Researcher: The target is the Ubiquitin 3 binding protein But2 C-terminal domain-containing protein from leotiomyceta.

Target sequence: MKQLLELSVMLAMTGATVSAAAIPAQKITLTRTNRNCDGSLASTTELNEPFGFANLVKPASGKVVAAVVLQGATPGATYKVRLVQAPKPSPCYDNIPSDTFITDGSGNGNINFQEPVDPSATAVFVALNNLANPNDDYFTTNPKNFPLSPRA

Starting minibinder: GKVDFDELKEFNSPYAKLLINVVKIFFPDGEPLTPDEYETLYEMLDSFEDLEGMKDFVEKMKELLREAQ

Predicted structure:
């Protein structure tokens, strides 16, 4: 009886988190794609042309960190940017923290994000939408290029 | 280890400002970073080296990170 209780306590004390592995930085292109809340492709005006990139990384601390660089987009536009930890129940975009930047005369802008890892997420992508034209002027990274878990 | 961000004041590129903010996310409480976290920062810095005006900044930031490590 006492040995079983002591073993149970030791097992509970050794039950460290197993989800804390770091993911190295990945430079992932931004393309003219729009995505559903599960990360699947919803629409595109050009699948392969790059418009900058996001550098995504997961440090061991359990955050997802993004450095987002948009290039050659609509000049002087306000883009709303989201770091999406997919999948999420639809609709999702109004519930994801967001921020904005205004592009310069060459259509360039940048911003960074950090979010705690969502334990139900299996991948991460970045989504940008021009506030003046969100359904036609958009960019995402492909979540296939930043998986959080191979089983989910 | 810590990074003296004042040594980076001369860099005015918006990409330099972006990367300074990201590096600060890794050092929020002054705790030492792990070797894997330093390697992650070096990899991220390398991904920006080809952007306009960023070669000298990336080299300088790597120097500061190595001094902190």
């Amino acid at each position: 009886m006492k040995q079983l209780l002591e073993l149970s306590v030791m097992l509970a004390m050794t039950g460290a988190t197993v989800s804390a592995a770091a993911i190295p930085a990945q430079k992932i292109t931004l393309t003219r794609t729009n995505r559903n809340c599960d990360g699947s492709l919803a629409s595109t005006t050009e699948l392969n042309e790059p418009f900058g990139f996001a550098n995504l990384v997961k440090p061991a601390s359990g955050k997802v960190v993004a450095a987002v660089v948009l290039q050659g987009a609509t000049p002087g536009a306000t883009y709303k940017v989201r770091l999406v930890q997919a999948p999420k129940p639809s609709p999702c975009y109004d519930n994801i923290p967001s921020d904005t930047f205004i592009t310069d005369g060459s259509g360039n802008g940048n911003i960074n994000f950090q979010e705690p890892v969502d334990p139900s997420a299996t991948a991460v992508f970045v989504a940008l939408n021009n506030l003046a034209n969100p359904n036609d002027d958009y960019f995402t990274t492909n979540p296939k290029n930043f998986p959080l878990s191979p089983r989910a | 280890g810590k990074v003296d961000f004042d040594e980076l004041k001369e860099f005015n590129s918006p990409y330099a400002k972006l990367l300074i903010n990201v590096v600060k996310i890794f050092f929020p409480d002054g705790e030492p970073l792990t070797p894997d976290e330093y390697e992650t920062l070096y990899e991220m810095l390398d991904s920006f080296e080809d952007l306009e005006g960023m070669k000298d900044f990336v080299e300088k930031m790597k120097e500061l990170l190595r001094e902190a490590q």

Modeller: All structures and binding effects here come from computation, not measurement.

Researcher: Would I regret ordering a binder with tyrosine in place of Leu18 and isoleucine in place of Val22?

Modeller: Probably; predicted binding gets far worse. On binder helix 2, Leu18 originally rests against target Ala67 and Asn110 through Asn112, and Val22 against target Val65. The variant has no reliable placement, perhaps because the larger side chains crowd these strands.

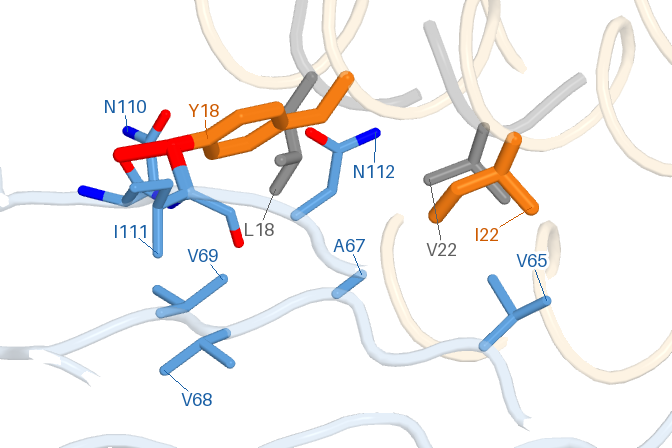
Tyrosine and isoleucine in place of Leu18 and Val22, with old side chains gray, new ones orange, and target residues including Val65, Ala67 and Asn112 blue. Throughout, dashed lines are the polar contacts of just the one model drawn; the discussion ignores those that don't recur across predictions.

Researcher: Hypothetically, would glutamate in place of Pro28 and serine in place of Thr40 make binding worse or better?

Modeller: Better, by prediction, so this becomes the incumbent, the best design so far. Pro28 has no steady partner, whereas Glu28 forms a salt bridge with target Lys63. On helix 3, position 40 trades packing against target Val57 for a hydrogen bond to the target's Ala25 backbone. Either polar link could contribute.

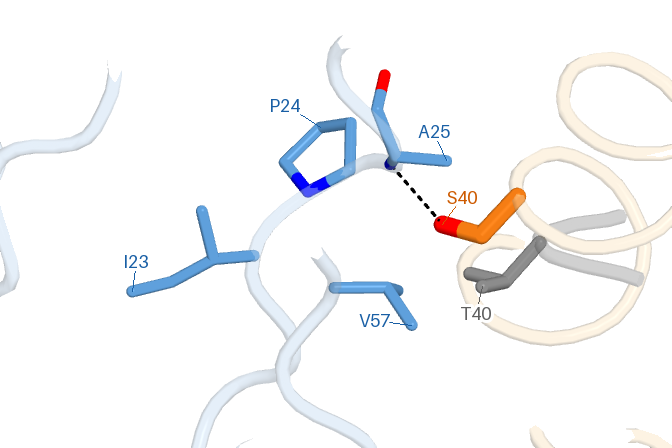
Serine in place of Thr40, near target Ala25 and Val57.

Researcher: With lysine in place of Glu59, does the binder hold on as well?

Modeller: Yes, about as well in the prediction, and the incumbent stays. Neither residue at this helix 4 position steadily touches the target.

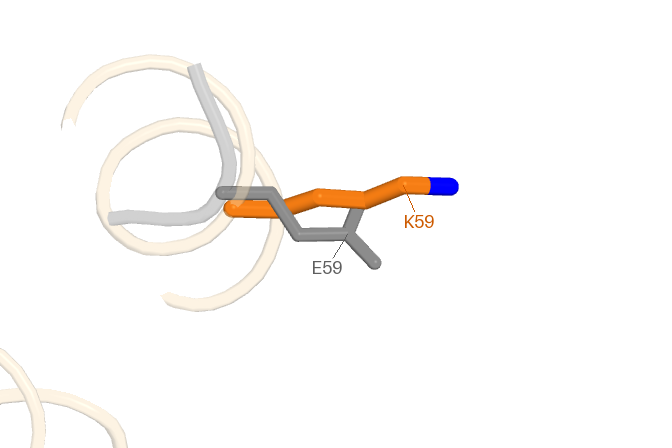
Lysine in place of Glu59, with no target residue close enough to draw.

Researcher: Does the variant with phenylalanine in place of Tyr15 and methionine in place of Glu28 bind less well than the incumbent?

Modeller: Yes, far less well, as modelled. Phe15 keeps tyrosine's contact with target Val69, but uncharged Met28 only grazes target Lys63. The lost salt bridge is a plausible cause, though tyrosine's hydroxyl disappears too.

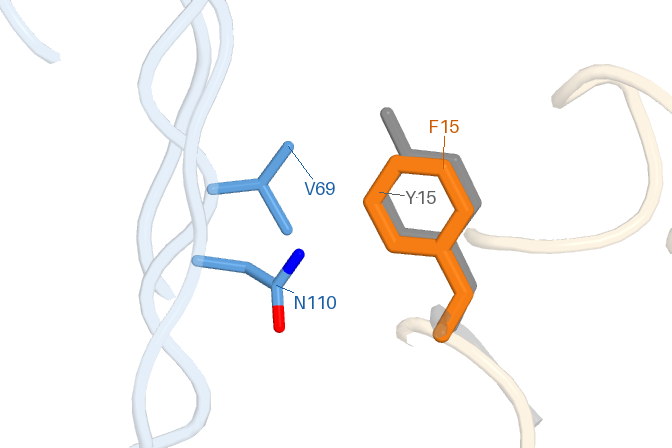
Phenylalanine in place of Tyr15, near target Val69 and Asn110.

Researcher: Would glutamine in place of Val22 and leucine in place of Ser40 give a firmer hold?

Modeller: No, the predicted hold is weaker. Gln22 keeps target Val65 and adds a hydrogen bond to target Asn112. Leu40 meets target Pro24, Val57 and Pro59 but cannot make serine's hydrogen bond, and binder Glu37 loses target Ala60. The losses apparently outweigh the gains.

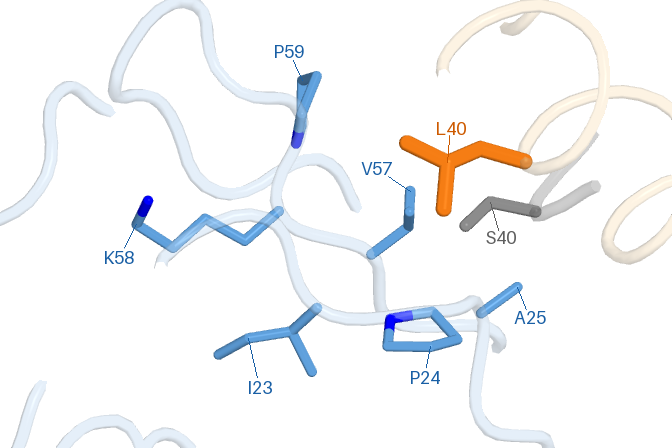
Leucine in place of Ser40, near target Pro24, Val57 and Pro59.

Researcher: Would I regret threonine in place of Pro14 and tyrosine in place of Leu18?

Modeller: Probably; computed binding is much worse, with no dependable bound arrangement. Pro14 only brushes target Asn110, while Leu18 packs against the strands. Both variants containing Tyr18 fare badly, suggesting its ring is too bulky, although neither isolates it.

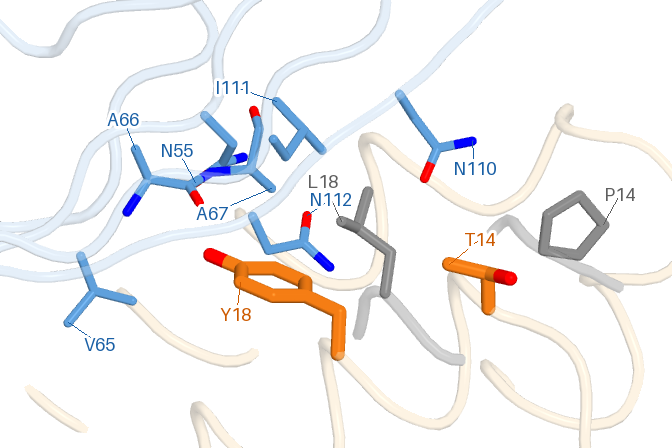
Tyrosine and threonine in place of Leu18 and Pro14, near target Ala67, Asn110 and Asn112.

Researcher: Would leucine in place of Tyr15 make binding worse or better?

Modeller: Worse, in the prediction. Leu15 retains target Val69 and adds target Asn110, but binder Met44 loses target Ala25 and Val57. The cost may lie in how the rest of the binder sits.

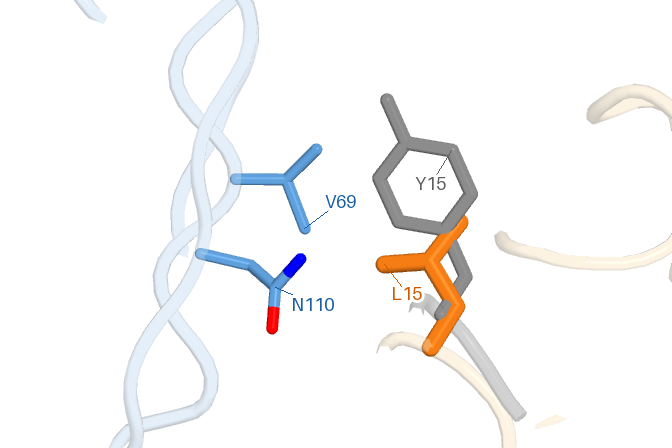
Leucine in place of Tyr15, near target Val69 and Asn110.

Researcher: With lysine in place of Val22 and aspartate in place of Phe48, does it still hold as well?

Modeller: No, it is predicted to hold far less well, and its placement is uncertain. Val22 covers target Val65, and Phe48 covers target Phe53, Ala67 and Val69. Burying charges against those nonpolar residues is probably costly.

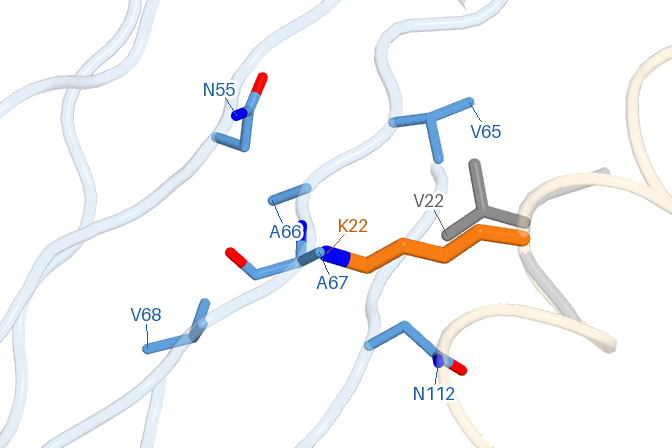
Lysine in place of Val22, overlaid on the earlier pose near target Val65, Ala67 and Asn112.

Researcher: Do tryptophan in place of Phe26 and tyrosine in place of Ser40 weaken binding?

Modeller: Yes, greatly, by prediction, leaving no trustworthy pose. In the incumbent, Phe26 lies against target Val57 and Pro59, and little Ser40 bonds to the target backbone. There may be no room to enlarge both.

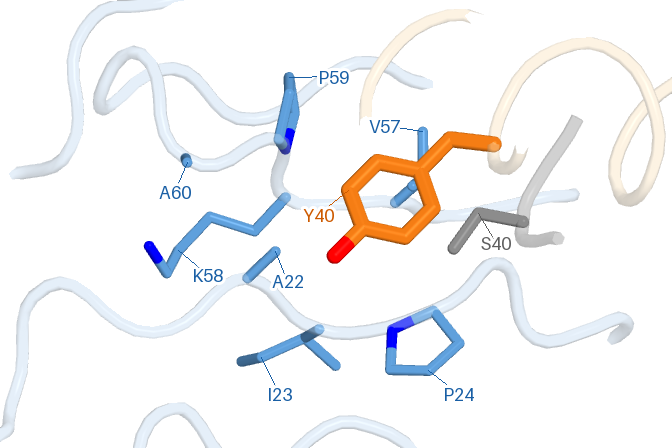
Tyrosine in place of Ser40, near target Pro24, Val57 and Pro59.

Researcher: Would aspartate in place of Ser47 and valine in place of Glu49 hold the target more firmly?

Modeller: Yes, more firmly as modelled, and both carry forward. Asp47 keeps serine's packing against target Lys27 and hydrogen bond to target Asn55, though a backbone bond to that lysine goes. Position 49 has no steady contact either way. Negative charge near lysine might help, but the contacts don't explain the gain.

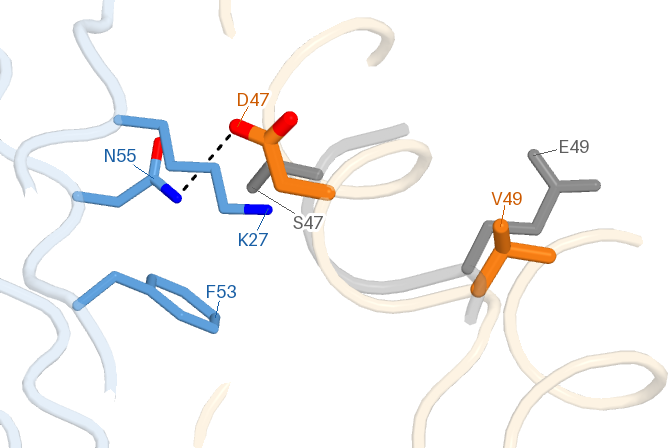
Aspartate and valine in place of Ser47 and Glu49, with target Lys27, Phe53 and Asn55.

Researcher: Would I regret ordering leucine in place of Met44 and glutamate in place of Lys55?

Modeller: Probably; expected binding drops. Met44 spans target Ala25, Asn55 and Val57, whereas Leu44 reaches only the asparagine. Binder position 55 has no steady contact before or after, so I suspect leucine's shorter reach, without excluding the charge reversal.

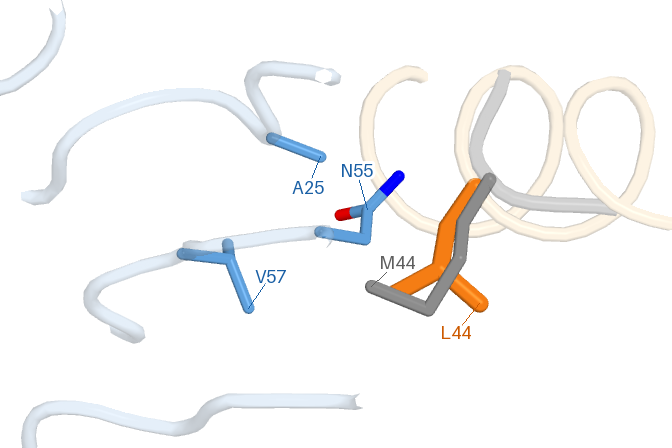
Leucine in place of Met44, near target Ala25, Asn55 and Val57.

Researcher: Hypothetically, is leucine in place of Phe48 worse or better?

Modeller: Better for predicted binding, making this the incumbent. Leu48 keeps target Phe53, while both it and binder Tyr15 let go of target Val69. A smaller hydrophobic residue may seat more comfortably, though the contacts alone don't show why.

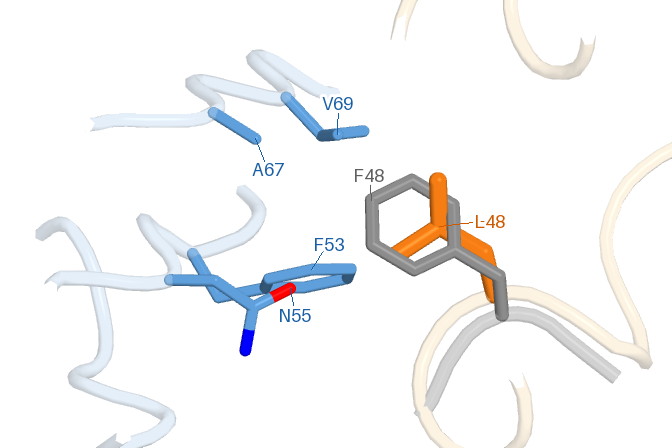
Leucine in place of Phe48, near target Phe53 and Val69.

Researcher: With aspartate in place of Glu28 and proline in place of Asp47, is the hold as good?

Modeller: No, the computed hold weakens. Shorter Asp28 loses the salt bridge to target Lys63. Pro47 touches target Lys27 and Asn55 but lacks aspartate's hydrogen bond and may strain helix 3. Either substitution could be responsible.

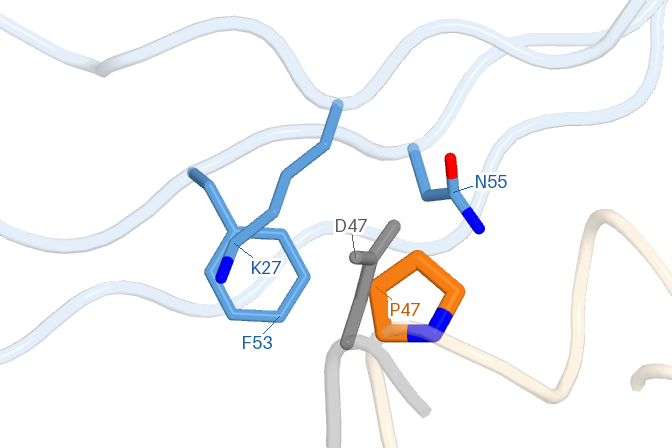
Proline in place of Asp47, near target Lys27 and Asn55.

Researcher: Does the variant with glutamate in place of Leu18 and methionine in place of Asn21 bind less well?

Modeller: Yes, less well, by prediction. Glu18 hydrogen-bonds to target Asn112 but gives up much of leucine's packing, including target Ala67. Met21 loses asparagine's hydrogen bond to target Asn112. The new polar bonds seem insufficient compensation.

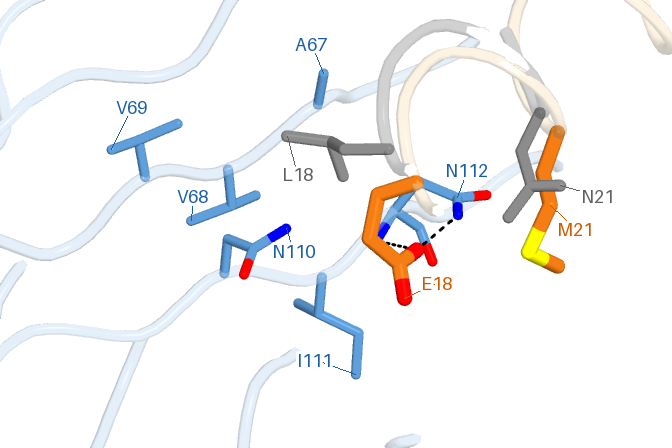
Glutamate and methionine in place of Leu18 and Asn21, near target Ala67, Ile111 and Asn112.

Researcher: Would tyrosine in place of Asp29 and leucine in place of Asp47 tighten the hold?

Modeller: No, the modelled hold loosens. Binder loop position 29 only skims the target either way. Leu47 touches target Ala25 through Lys27 but loses the hydrogen bond to target Asn55. The binder also shifts, breaking Leu18's backbone bond to target Asn112, so lost hydrogen bonds may be the cost.

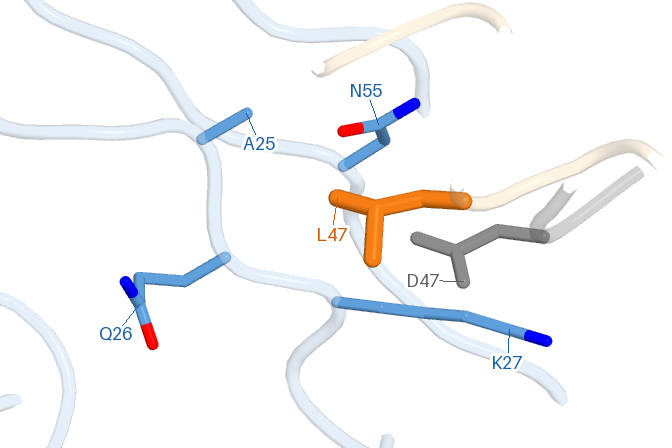
Leucine in place of Asp47, near target Ala25, Gln26, Lys27 and Asn55.

Researcher: Is aspartate in place of Glu37 something I'd regret?

Modeller: No, predicted binding improves, and the substitution is kept. Both residues touch target Pro59 and hydrogen-bond to the target's Ala60 backbone. The shorter one may reseat the binder: its Ile25 gains packing and a backbone bond with target Lys63, and its Glu28 bonds to target Gln114, although its Asn21 and Val22 lose contacts.

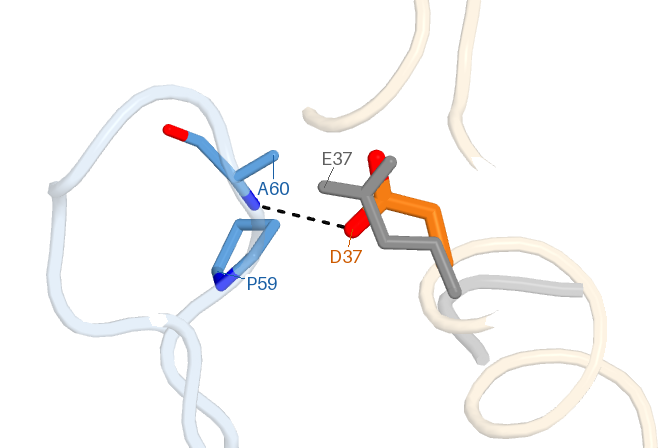
Aspartate in place of Glu37, near target Pro59 and Ala60.

Researcher: Would serine in place of Asp29 and isoleucine in place of Asp37 be worse or better?

Modeller: Far worse for computed binding. Asp29 now bonds to target Ser61 and pairs with target Lys63; serine does neither. Ile37 keeps target Pro59 but loses the bond to target Ala60. Binder Ile25 and Glu28 also release that lysine, suggesting a whole polar network unravels.

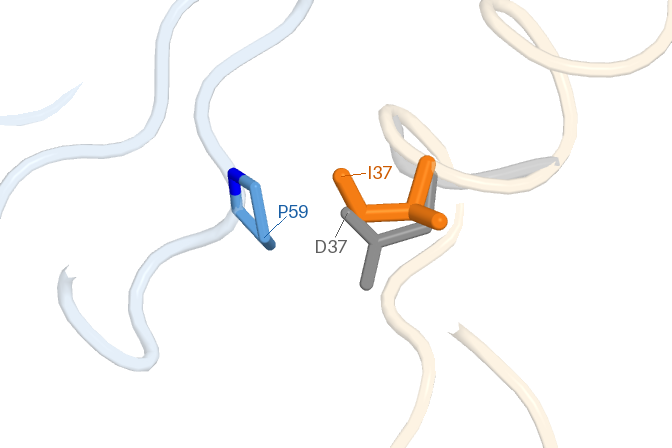
Isoleucine in place of Asp37, near target Pro59, with the old binder overlaid on the new pose.

Researcher: With tyrosine in place of Pro14 and glutamine in place of Asn21, does it hold as well as before?

Modeller: No, far less well, as predicted. Old and new residues alike only graze target Asn110 and Asn112, and binder Tyr15 loses target Asn110. Such small changes don't explain so large a drop.

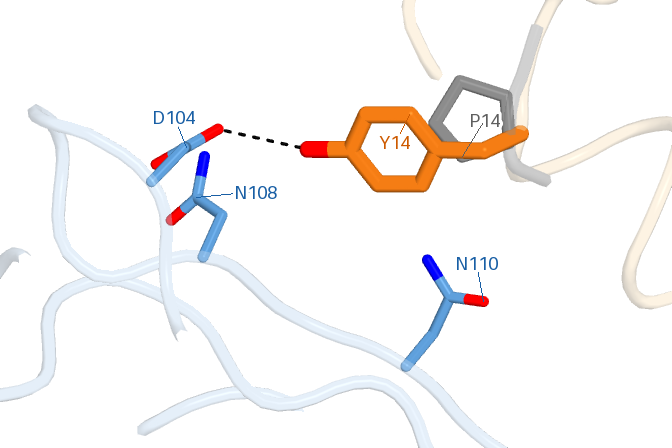
Tyrosine in place of Pro14, near target Asp104, Asn108 and Asn110.

Researcher: With asparagine in place of Val22 and glutamate in place of Asp37, does it bind less well than the incumbent?

Modeller: Yes, predicted binding is much weaker. Where Val22 makes only glancing contact, Asn22 hydrogen-bonds to target Ala66 and Asn112. Glu37 keeps the bond to target Ala60, but binder Ile25 and Asp29 lose bonds to target Lys63. Restoring glutamate undoes an earlier gain and probably explains part of the drop.

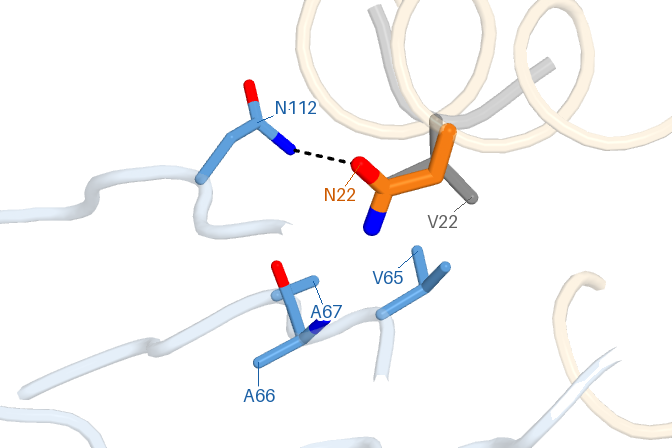
Asparagine in place of Val22, near target Val65, Ala66 and Asn112.

Researcher: Which design is best overall?

Modeller: The one carrying Glu28, Asp37, Ser40, Asp47, Leu48 and Val49, which is predicted to bind far better than the start, with a confidently modelled interface.

Its sequence: GKVDFDELKEFNSPYAKLLINVVKIFFEDGEPLTPDDYESLYEMLDDLVDLEGMKDFVEKMKELLREAQ

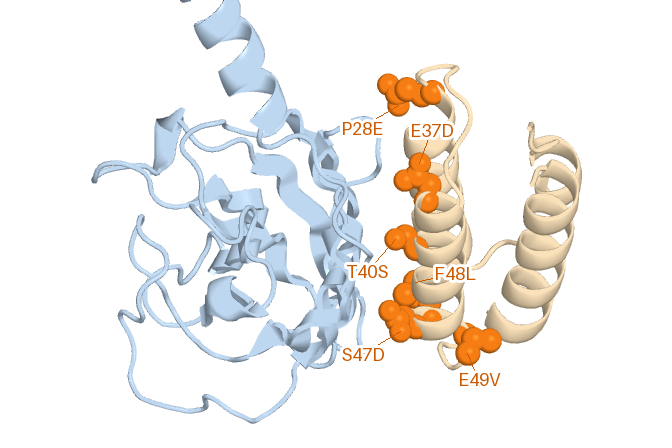
The final complex, with the target pale blue, the binder pale orange and substituted side chains as orange spheres.

Researcher: What does this target want from a binder?

Modeller: The predictions favor fitted hydrophobic residues over the target's strands: binder Leu18 against target Ala67 and Ile111, Ile25 against target Val65, Phe26 and long Met44 against target Val57, and leucine rather than phenylalanine at 48 against target Phe53. At 15, tyrosine is preferred to leucine.

Around these, they favor polar side chains of suitable reach: binder Glu28 and Asp29 pairing with target Lys63, short Asp37 and Ser40 bonding to the target's loop backbones, and Asp47 beside target Lys27 and Asn55.

They disfavor tyrosine at binder position 18, bulk at 40, charges on the nonpolar patches, and trading hydrogen bonds or salt bridges for extra packing. Those cautions rest on paired substitutions, so individual blame remains uncertain.